Reshaping a minibinder against a yeast SRPBCC protein

The target is an SRPBCC domain-containing protein from the yeast Cyberlindnera fabianii, and the sequence used may be just one domain of it.

Target sequence: MSFFKQTITTEITINATPEQVRRALLDFASWDEWNPMVNQVTLGDKTPEELEPGDEIGVNFVVLGDMAAEVEILSNTESEFSWVGKLLTGYVFQGRHFFKFTALEETGVTKTKFVHGEDFSGALVPIYFALSSVEKSRKNYINLNKRFKAHVEKLAL

The binder starts as a three-helix protein of 68 residues: SRERREEIIERAREAAEALKASMSPEEIEAWIDALRPNIRRLKKRGDNSALTRLVIEILEAILEVPRA

Structure prediction before any mutation:
């Protein structure tokens, strides 16, 4: 009985190392060039690499019609970058947005398994997915993955 | 933005109607049991922001839709 929770998980292989993937992901200034879900990040005095769990950043969700929000960083490691955004409270609606990037070895070449998704929870989750559908929402994550892959692989040439 | 707010509330009401028509009585009861504390909690915050009022109205609209 988990209809107040919904998870979207997607995966793509990127022909670059996890370090290259992470560096490209944390280059927030480039997001308006490739990121179809978020086009702007607002930082305080920290660099993206200095962000720690508990820090807050501003994010403009262009995919939601330019919805500006503040999100809380949950992880910023060599293999994960994630945040949580809440609508008023997490009991009403929250999303834990995650990017994971781990090594894949193929014939002596290191590539990246890039896992991208979101854990939704809260009382409004059924309404949100009734209006948006899970399948339609999932396409936004897949689209991001494809554009990010192209962006990173172009840099790695 | 009053027109946009009213449109959002009406779309939420329509979605709630469709969802309740497809849900079991047990699922509907669980949803109602989650919604009521959220409404109380939001009202007790004393936050009169437009966003808080909109969210409260959406939650109340969901409760008002009859069980199928």
């Amino acid at each position: 009985m988990s209809f107040f929770k919904q998870t979207i998980t997607t995966e793509i292989t990127i022909n670059a190392t996890p370090e290259q993937v992470r560096r490209a992901l944390l280059d927030f200034a480039s997001w308006d060039e490739w990121n179809p879900m978020v086009n702007q990040v607002t930082l305080g005095d920290k660099t993206p690499e200095e962000l720690e769990p508990g820090d807050e950043i501003g994010v403009n969700f262009v995919v939601l019609g330019d919805m500006a929000a503040e999100v809380e960083i949950l992880s910023n490691t060599e293999s994960e970058f994630s945040w949580v955004g809440k609508l008023l409270t997490g009991y009403v609606f929250q999303g834990r947005h995650f990017f994971k990037f781990t090594a894949l070895e193929e014939t002596g070449v290191t590539k990246t398994k890039f896992v991208h998704g979101e854990d939704f929870s809260g009382a409004l989750v059924p309404i949100y997915f009734a209006l948006s559908s899970v399948e339609k929402s999932r396409k936004n994550y897949i689209n991001l993955n494809k554009r990010f892959k192209a962006h990173v692989e172009k840099l790695a040439l | 933005s009053r027109e946009r707010r009213e449109e959002i509330i009406e779309r939420a009401r329509e979605a709630a109607e469709a969802l309740k028509a497809s849900m079991s009585p047990e699922e509907i009861e669980a949803w109602i049991d989650a919604l009521r504390p959220n409404i109380r909690r939001l009202k007790k915050r004393g936050d009169n922001s437009a966003l808080t009022r909109l969210v409260i109205e959406i939650l109340e609209a969901i409760l008002e839709v009859p069980r199928a």

The site on the target is mostly hydrophobic. It includes a helix bearing Leu124, Pro126, Ile127, Ala130 and Leu131, the strand residue Leu87, and the loop residues Phe3, Phe4, Leu88, Thr89, Tyr91, Val92 and Ala123. Plausible as they may seem, all the structures and binding effects here are computed, not measured. Each step alters the current lead, the best design so far, and is compared with it.

What does Ala15Leu do in the binder's first helix, where alanine rests against the target's Leu131? The variant comes out behind in the prediction, with no reliable bound arrangement. The space probably cannot hold a leucine.

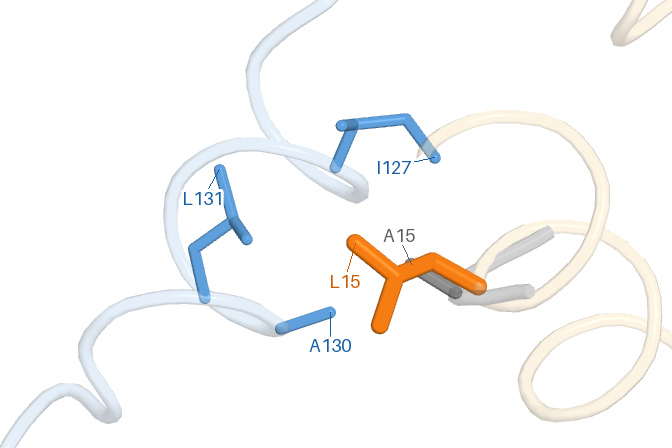
Ala15Leu near the target's Ile127, Ala130 and Leu131, with the old side chain gray, the new one orange and target residues blue. In every panel, a dashed line is a polar contact in that particular model; the discussion ignores those that don't recur across predictions.

How about Ala18Arg, further along that helix, where alanine makes no lasting contact? Predicted affinity rises, and this becomes the current lead. The arginine hydrogen-bonds to the backbone of the target's Ala130, a reach that likely explains the gain.

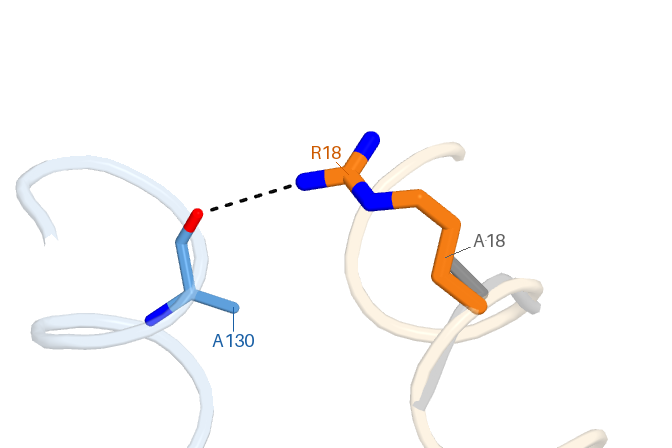
Ala18Arg beside the target's Ala130.

Next, what of Arg11Asp/Asn38Met? The binder's Arg11 lies against the target's Leu131, while Asn38, in the second helix, touches the target's Tyr91 and Val92 and hydrogen-bonds to the Tyr91 backbone. The calculation strongly disfavors the pair. Aspartate hardly reaches Leu131, methionine turns to the target's Ala123, and the binder's Trp31 loses its hydrogen bond to Ala123. Either change could be responsible.

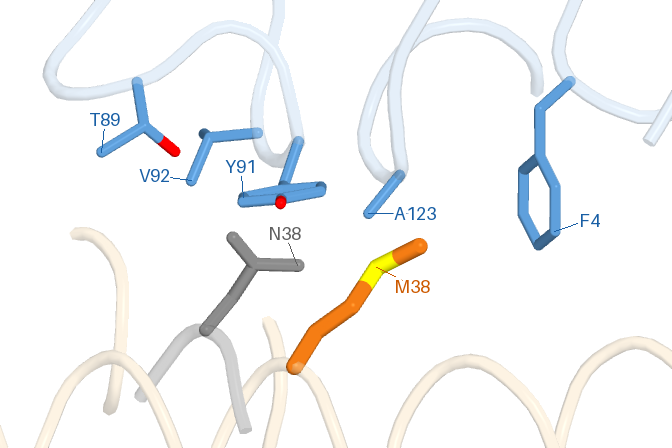
Asn38Met among the target's Phe4, Thr89, Tyr91, Val92 and Ala123.

Does Ala12Gly matter, when this first-helix alanine only grazes the target's Ile127? Predicted affinity falls sharply. Glycine grazes the same residue, but the binder's Arg18 loses its hydrogen bond. Glycine's flexibility may unsettle the helix.

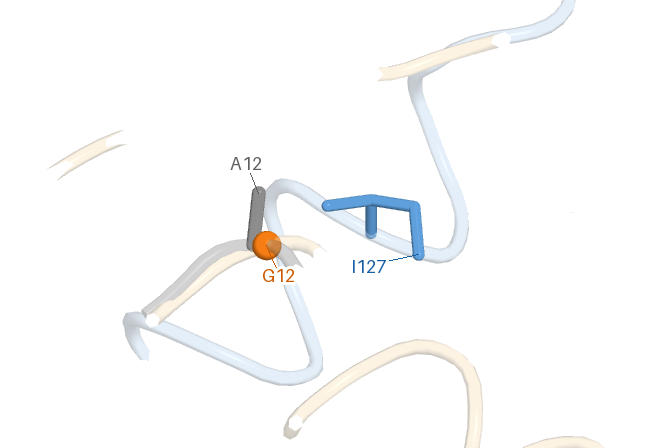
Ala12Gly near the target's Ile127.

And Ala15Gly, which removes the methyl group resting on the target's Leu131? It is predicted to diminish binding. Glycine only skims the target's helix, and the binder's Leu19 slips off Ile127 and Ala130 there. With leucine also behind, position 15 seems to suit something small that still fills the gap.

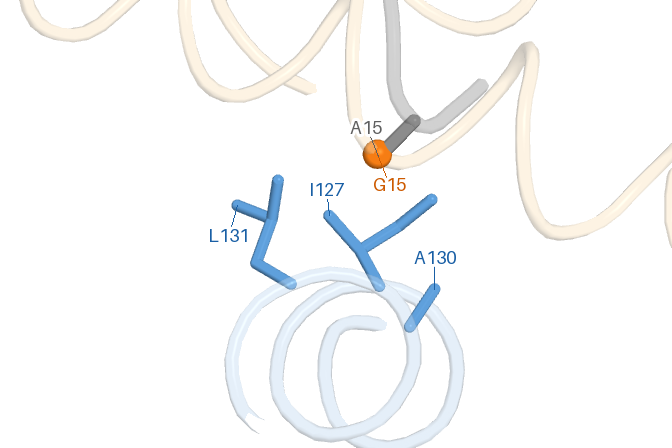
Ala15Gly facing the target's Ile127, Ala130 and Leu131.

What follows from Asn38Trp, replacing the residue that meets the target's Tyr91 and Val92? The design comes out far behind in the prediction. Tryptophan touches both and adds Thr89, but the hydrogen bonds from binder positions 38 and 18 disappear. The large ring may push the binder out of alignment.

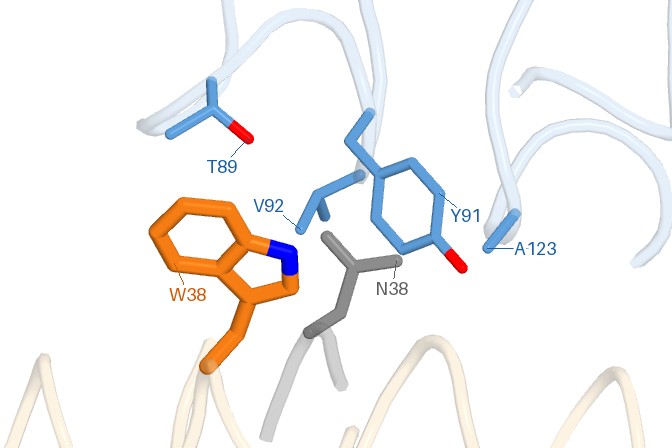
Asn38Trp with the target's Thr89, Tyr91, Val92 and Ala123.

How does Ala30Phe/Thr52Phe fare? These residues, in the binder's second and third helices, brush the target's Phe4 and Leu88 respectively. The pair is heavily disfavored by the calculation. Phe30 finds the target's Met1 and Phe52 finds no stable partner, while binder residues 15, 18 and 19 all lose contacts. Added bulk at either position may disturb the fit.

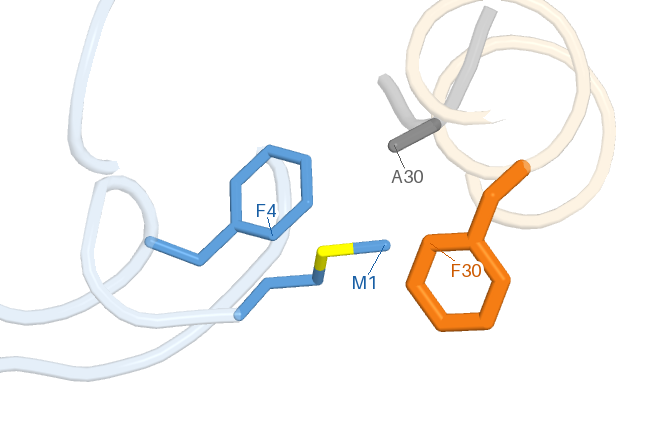
Ala30Phe near the target's Met1 and Phe4.

What happens with Arg11Ala/Leu19Val? The binder's Arg11 touches the target's Leu131, and its Leu19 covers Pro126, Ile127 and Ala130. Predicted affinity is about level, so the current lead stays. Ala11 scarcely meets Leu131 and Val19 keeps only Pro126, but the binder's Ala15 now reaches Ile127, perhaps compensating.

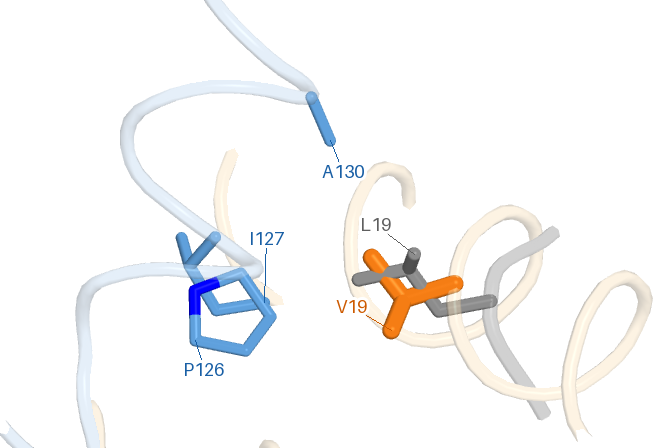
Leu19Val beside the target's Pro126, Ile127 and Ala130.

Where does Asn38Tyr/Leu51Trp take the design? Asn38 meets the target's Tyr91 and Val92, and Leu51, in the third helix, lies on the target's Leu87 and Leu88. Predicted affinity drops steeply. The binder shifts position: Tyr38 touches the target's Leu88 and Val92 and hydrogen-bonds to Thr89, while Trp51 meets Met67 and Leu87. The Arg18 hydrogen bond is lost, suggesting that the new contacts come at the expense of the original fit.

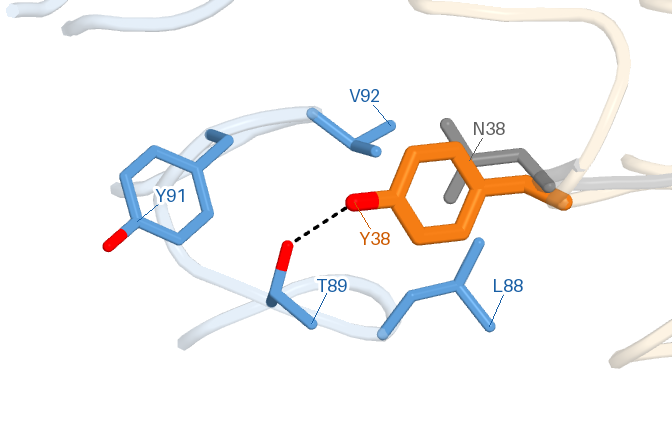
Asn38Tyr with the target's Leu88, Thr89, Tyr91 and Val92, the old binder overlaid on the new pose.

What about Ala15Tyr/Leu19Gln, changing the residue on the target's Leu131 and the one on its Pro126, Ile127 and Ala130? The calculation strongly disfavors it and gives no dependable pose. Tyrosine may crowd position 15, and polar glutamine may suit the hydrophobic surface poorly, but the effects cannot be separated.

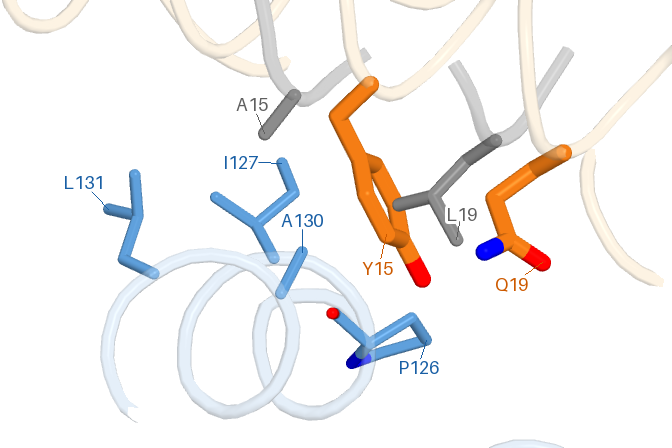
Ala15Tyr/Leu19Gln by the target's Pro126, Ile127, Ala130 and Leu131.

How does Leu19Trp alone affect that patch of target Pro126, Ile127 and Ala130? It is predicted to diminish binding greatly, and the placement of the binder becomes uncertain. Since valine is tolerated here, tryptophan is probably too large.

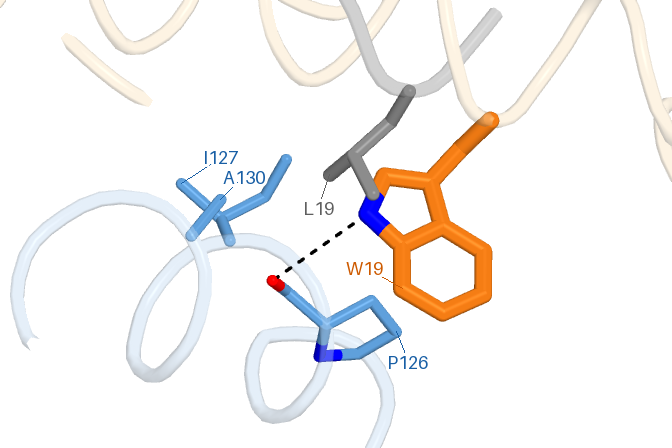
Leu19Trp near the target's Pro126, Ile127 and Ala130.

What comes of Asn38Met/Ile58Val? Asn38 sits against the target's Tyr91 and Val92, and the third helix's Ile58 just brushes the target's Leu124. The pair comes out behind in the prediction. Valine still brushes Leu124, but methionine again moves to the target's Ala123, and the binder's Trp31 again loses its hydrogen bond there. The repetition suggests that methionine intrudes, though it is never tested alone.

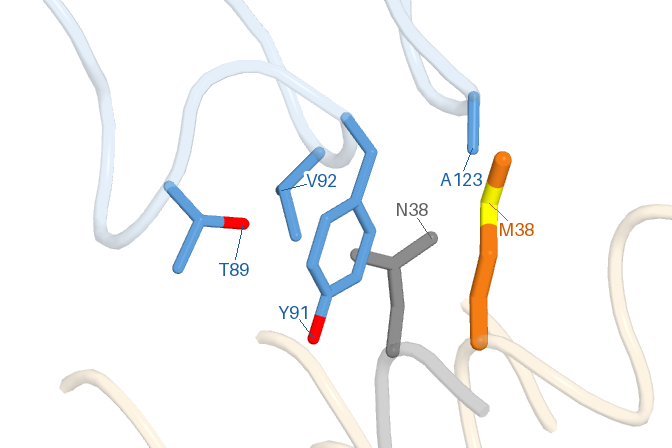
Asn38Met with the target's Thr89, Tyr91, Val92 and Ala123.

Does Ile9Val/Leu19Val make a difference? The binder's Ile9 has no regular contact, while Leu19 spans the target's Pro126, Ile127 and Ala130. The calculation favors the pair, and both changes join the current lead. Val9 stays off the target and Val19 keeps only Pro126, but the binder's Ala15, Met23 and Glu27 gain contacts with the target's Ile127, Pro126 and Phe3 respectively. The binder may settle closer, although Leu19Val brought no gain alongside Arg11Ala and cannot take sole credit.

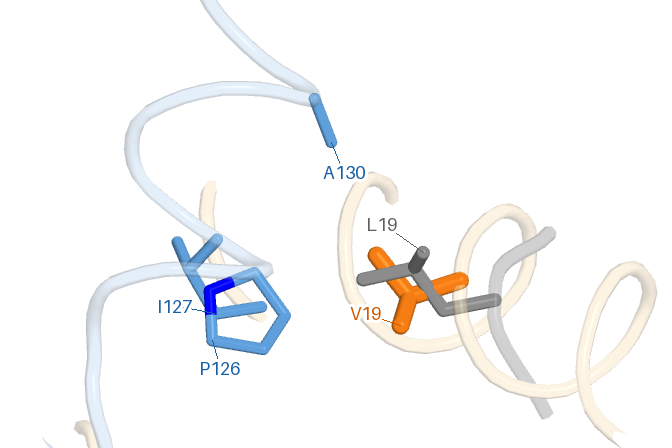
Leu19Val against the target's Pro126, Ile127 and Ala130.

What is the effect of Leu42Thr/Arg45Gln? In the second helix, Leu42 rests on the target's Leu88 and Val92, and Arg45 lightly touches Leu88 and Thr89. Predicted affinity falls a long way, and no trustworthy pose emerges. Losing leucine's hydrophobic cover is a plausible cause, though the arginine may matter too.

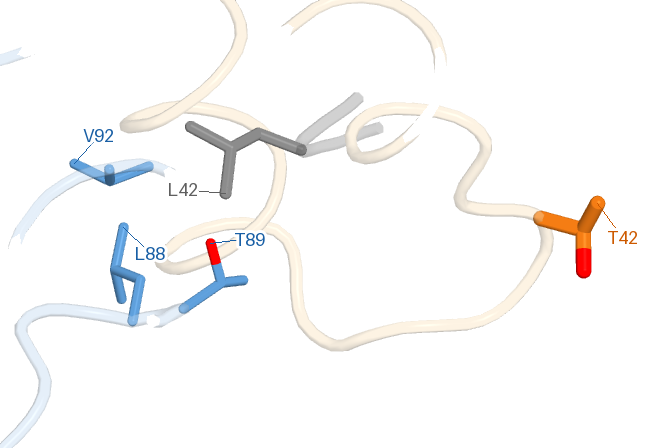
Leu42Thr near the target's Leu88, Thr89 and Val92, the variant overlaid on the earlier design's pose.

How about Glu27Trp/Val55Ile? Glu27, in the second helix, touches the target's Met1 and Phe3, and Val55, in the third, touches its Leu87 and Leu88. The variant comes out well behind in the prediction. Isoleucine adds the target's Leu124, but tryptophan moves to Phe4 and Pro126, and the binder's Met23 and Trp31 both leave Phe3. The new ring may be displacing its neighbors, though isoleucine's share is unknown.

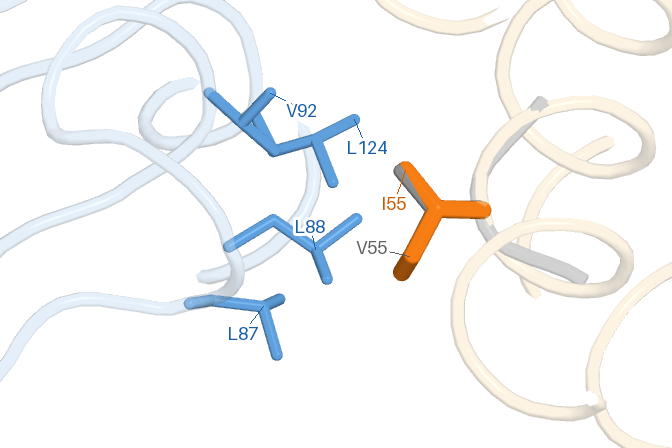
Val55Ile among the target's Leu87, Leu88, Val92 and Leu124.

What does Trp31Tyr do? This second-helix tryptophan touches the target's Phe3, Phe4, Pro126 and Ile127 and hydrogen-bonds to the Ala123 backbone. The change is disfavored by the calculation. Tyrosine keeps the hydrogen bond but loses Phe3 and Ile127, so the broader ring system appears to matter.

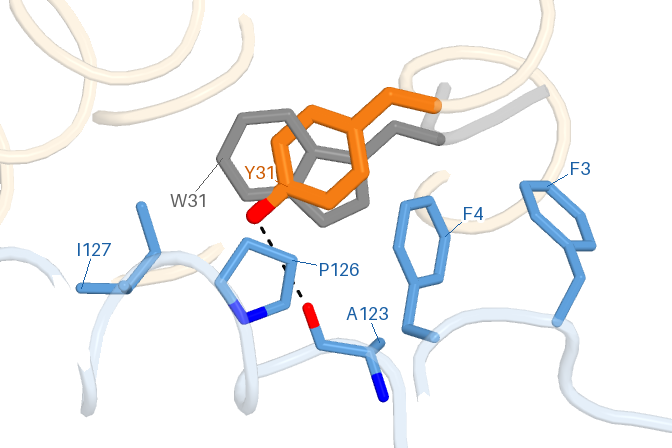
Trp31Tyr with the target's Phe3, Phe4, Ala123, Pro126 and Ile127.

And Ala30Glu/Asn38Leu? The binder's Ala30 now touches the target's Met1 and Phe3, while Asn38 lies on Tyr91 and hydrogen-bonds to its backbone. The pair is predicted to boost binding and is carried into the current lead. Glutamate keeps Phe3, leucine gives up the hydrogen bond but covers Tyr91 and Val92, and the binder's Val55 also reaches Val92. Compact, branched leucine may fit where methionine and the aromatics do not, but glutamate could contribute as well.

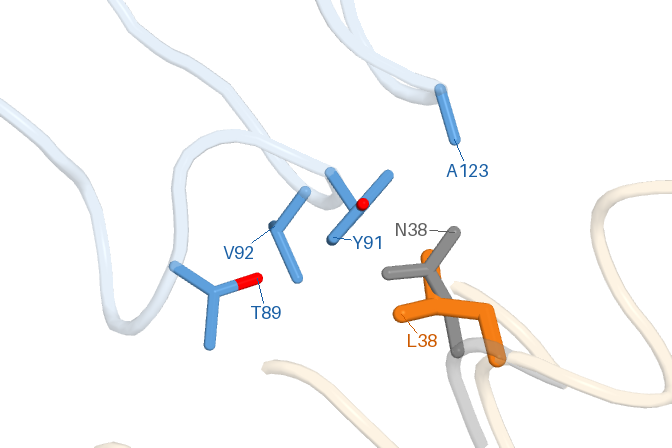
Asn38Leu with the target's Thr89, Tyr91, Val92 and Ala123.

What happens with Ile62Tyr, where the third helix leans on the target's Ile127? Predicted affinity falls sharply. Tyrosine hardly touches Ile127, and the binder's Ala15, Met23 and Val55 each lose a contact, as if the ring were wedging the surfaces apart.

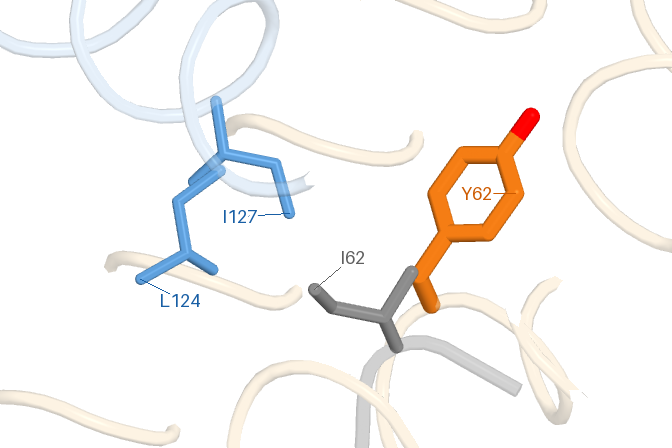
Ile62Tyr near the target's Leu124 and Ile127.

How does Ile58Gln/Leu59Phe fare, when the binder's Ile58 skims the target's Leu124 and Leu59 sits against it? The calculation strongly disfavors the pair. Glutamine makes no lasting contact, while phenylalanine spreads over the target's Val92, Ala123 and Leu124. Those added contacts do not explain the result; crowding or a misplaced polar group might.

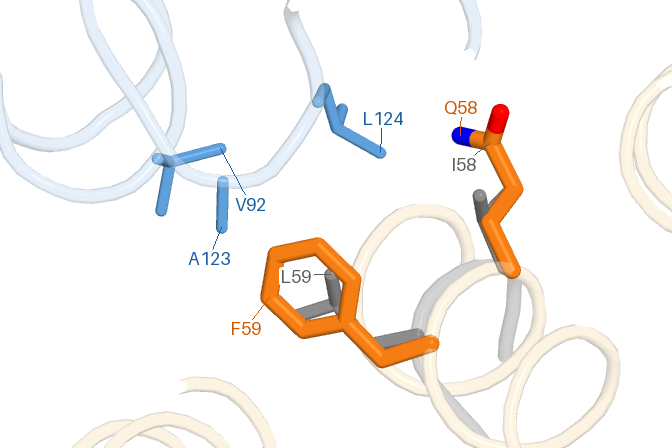
Ile58Gln/Leu59Phe beside the target's Val92, Ala123 and Leu124.

The best design overall carries Ile9Val/Ala18Arg/Leu19Val/Ala30Glu/Asn38Leu. It comes out far ahead of the start in the prediction, with a confidently modelled interface.

Final sequence: SRERREEIVERAREAAERVKASMSPEEIEEWIDALRPLIRRLKKRGDNSALTRLVIEILEAILEVPRA

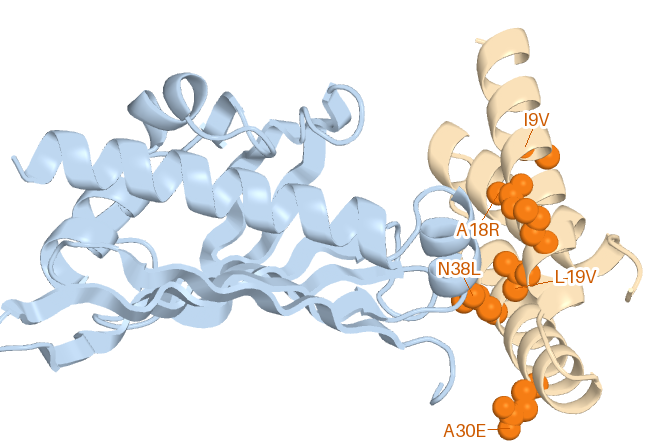
The final complex, with the target pale blue, the binder pale orange and side chains that differ from the start as orange spheres.

For this target, the predictions favor a close hydrophobic fit supported by hydrogen bonds to the target's backbone. At binder position 31 they favor tryptophan, bridging the target's Phe4, Pro126 and Ile127 and bonding to Ala123. They favor arginine at 18 to reach Ala130, alanine at 15 against Ile127 and Leu131, and a modest aliphatic residue such as valine at 19 on Pro126. Binder Met23, Glu30 and Ala34 complete the cover of the target's Pro126, Phe3 and Phe4.

Across the rest of the site, the favored design uses branched aliphatic side chains: binder Leu38, Leu42, Leu51 and Val55 over the target's Leu87, Leu88, Tyr91 and Val92, with Leu59 on its Leu124 and Ile62 on its Ile127. Several of these are tested only in paired changes, so their individual roles are less certain. The predictions argue against glycine in the first helix, against polar replacements for the aliphatic contacts, and above all against new aromatic bulk, even where it touches more of the target.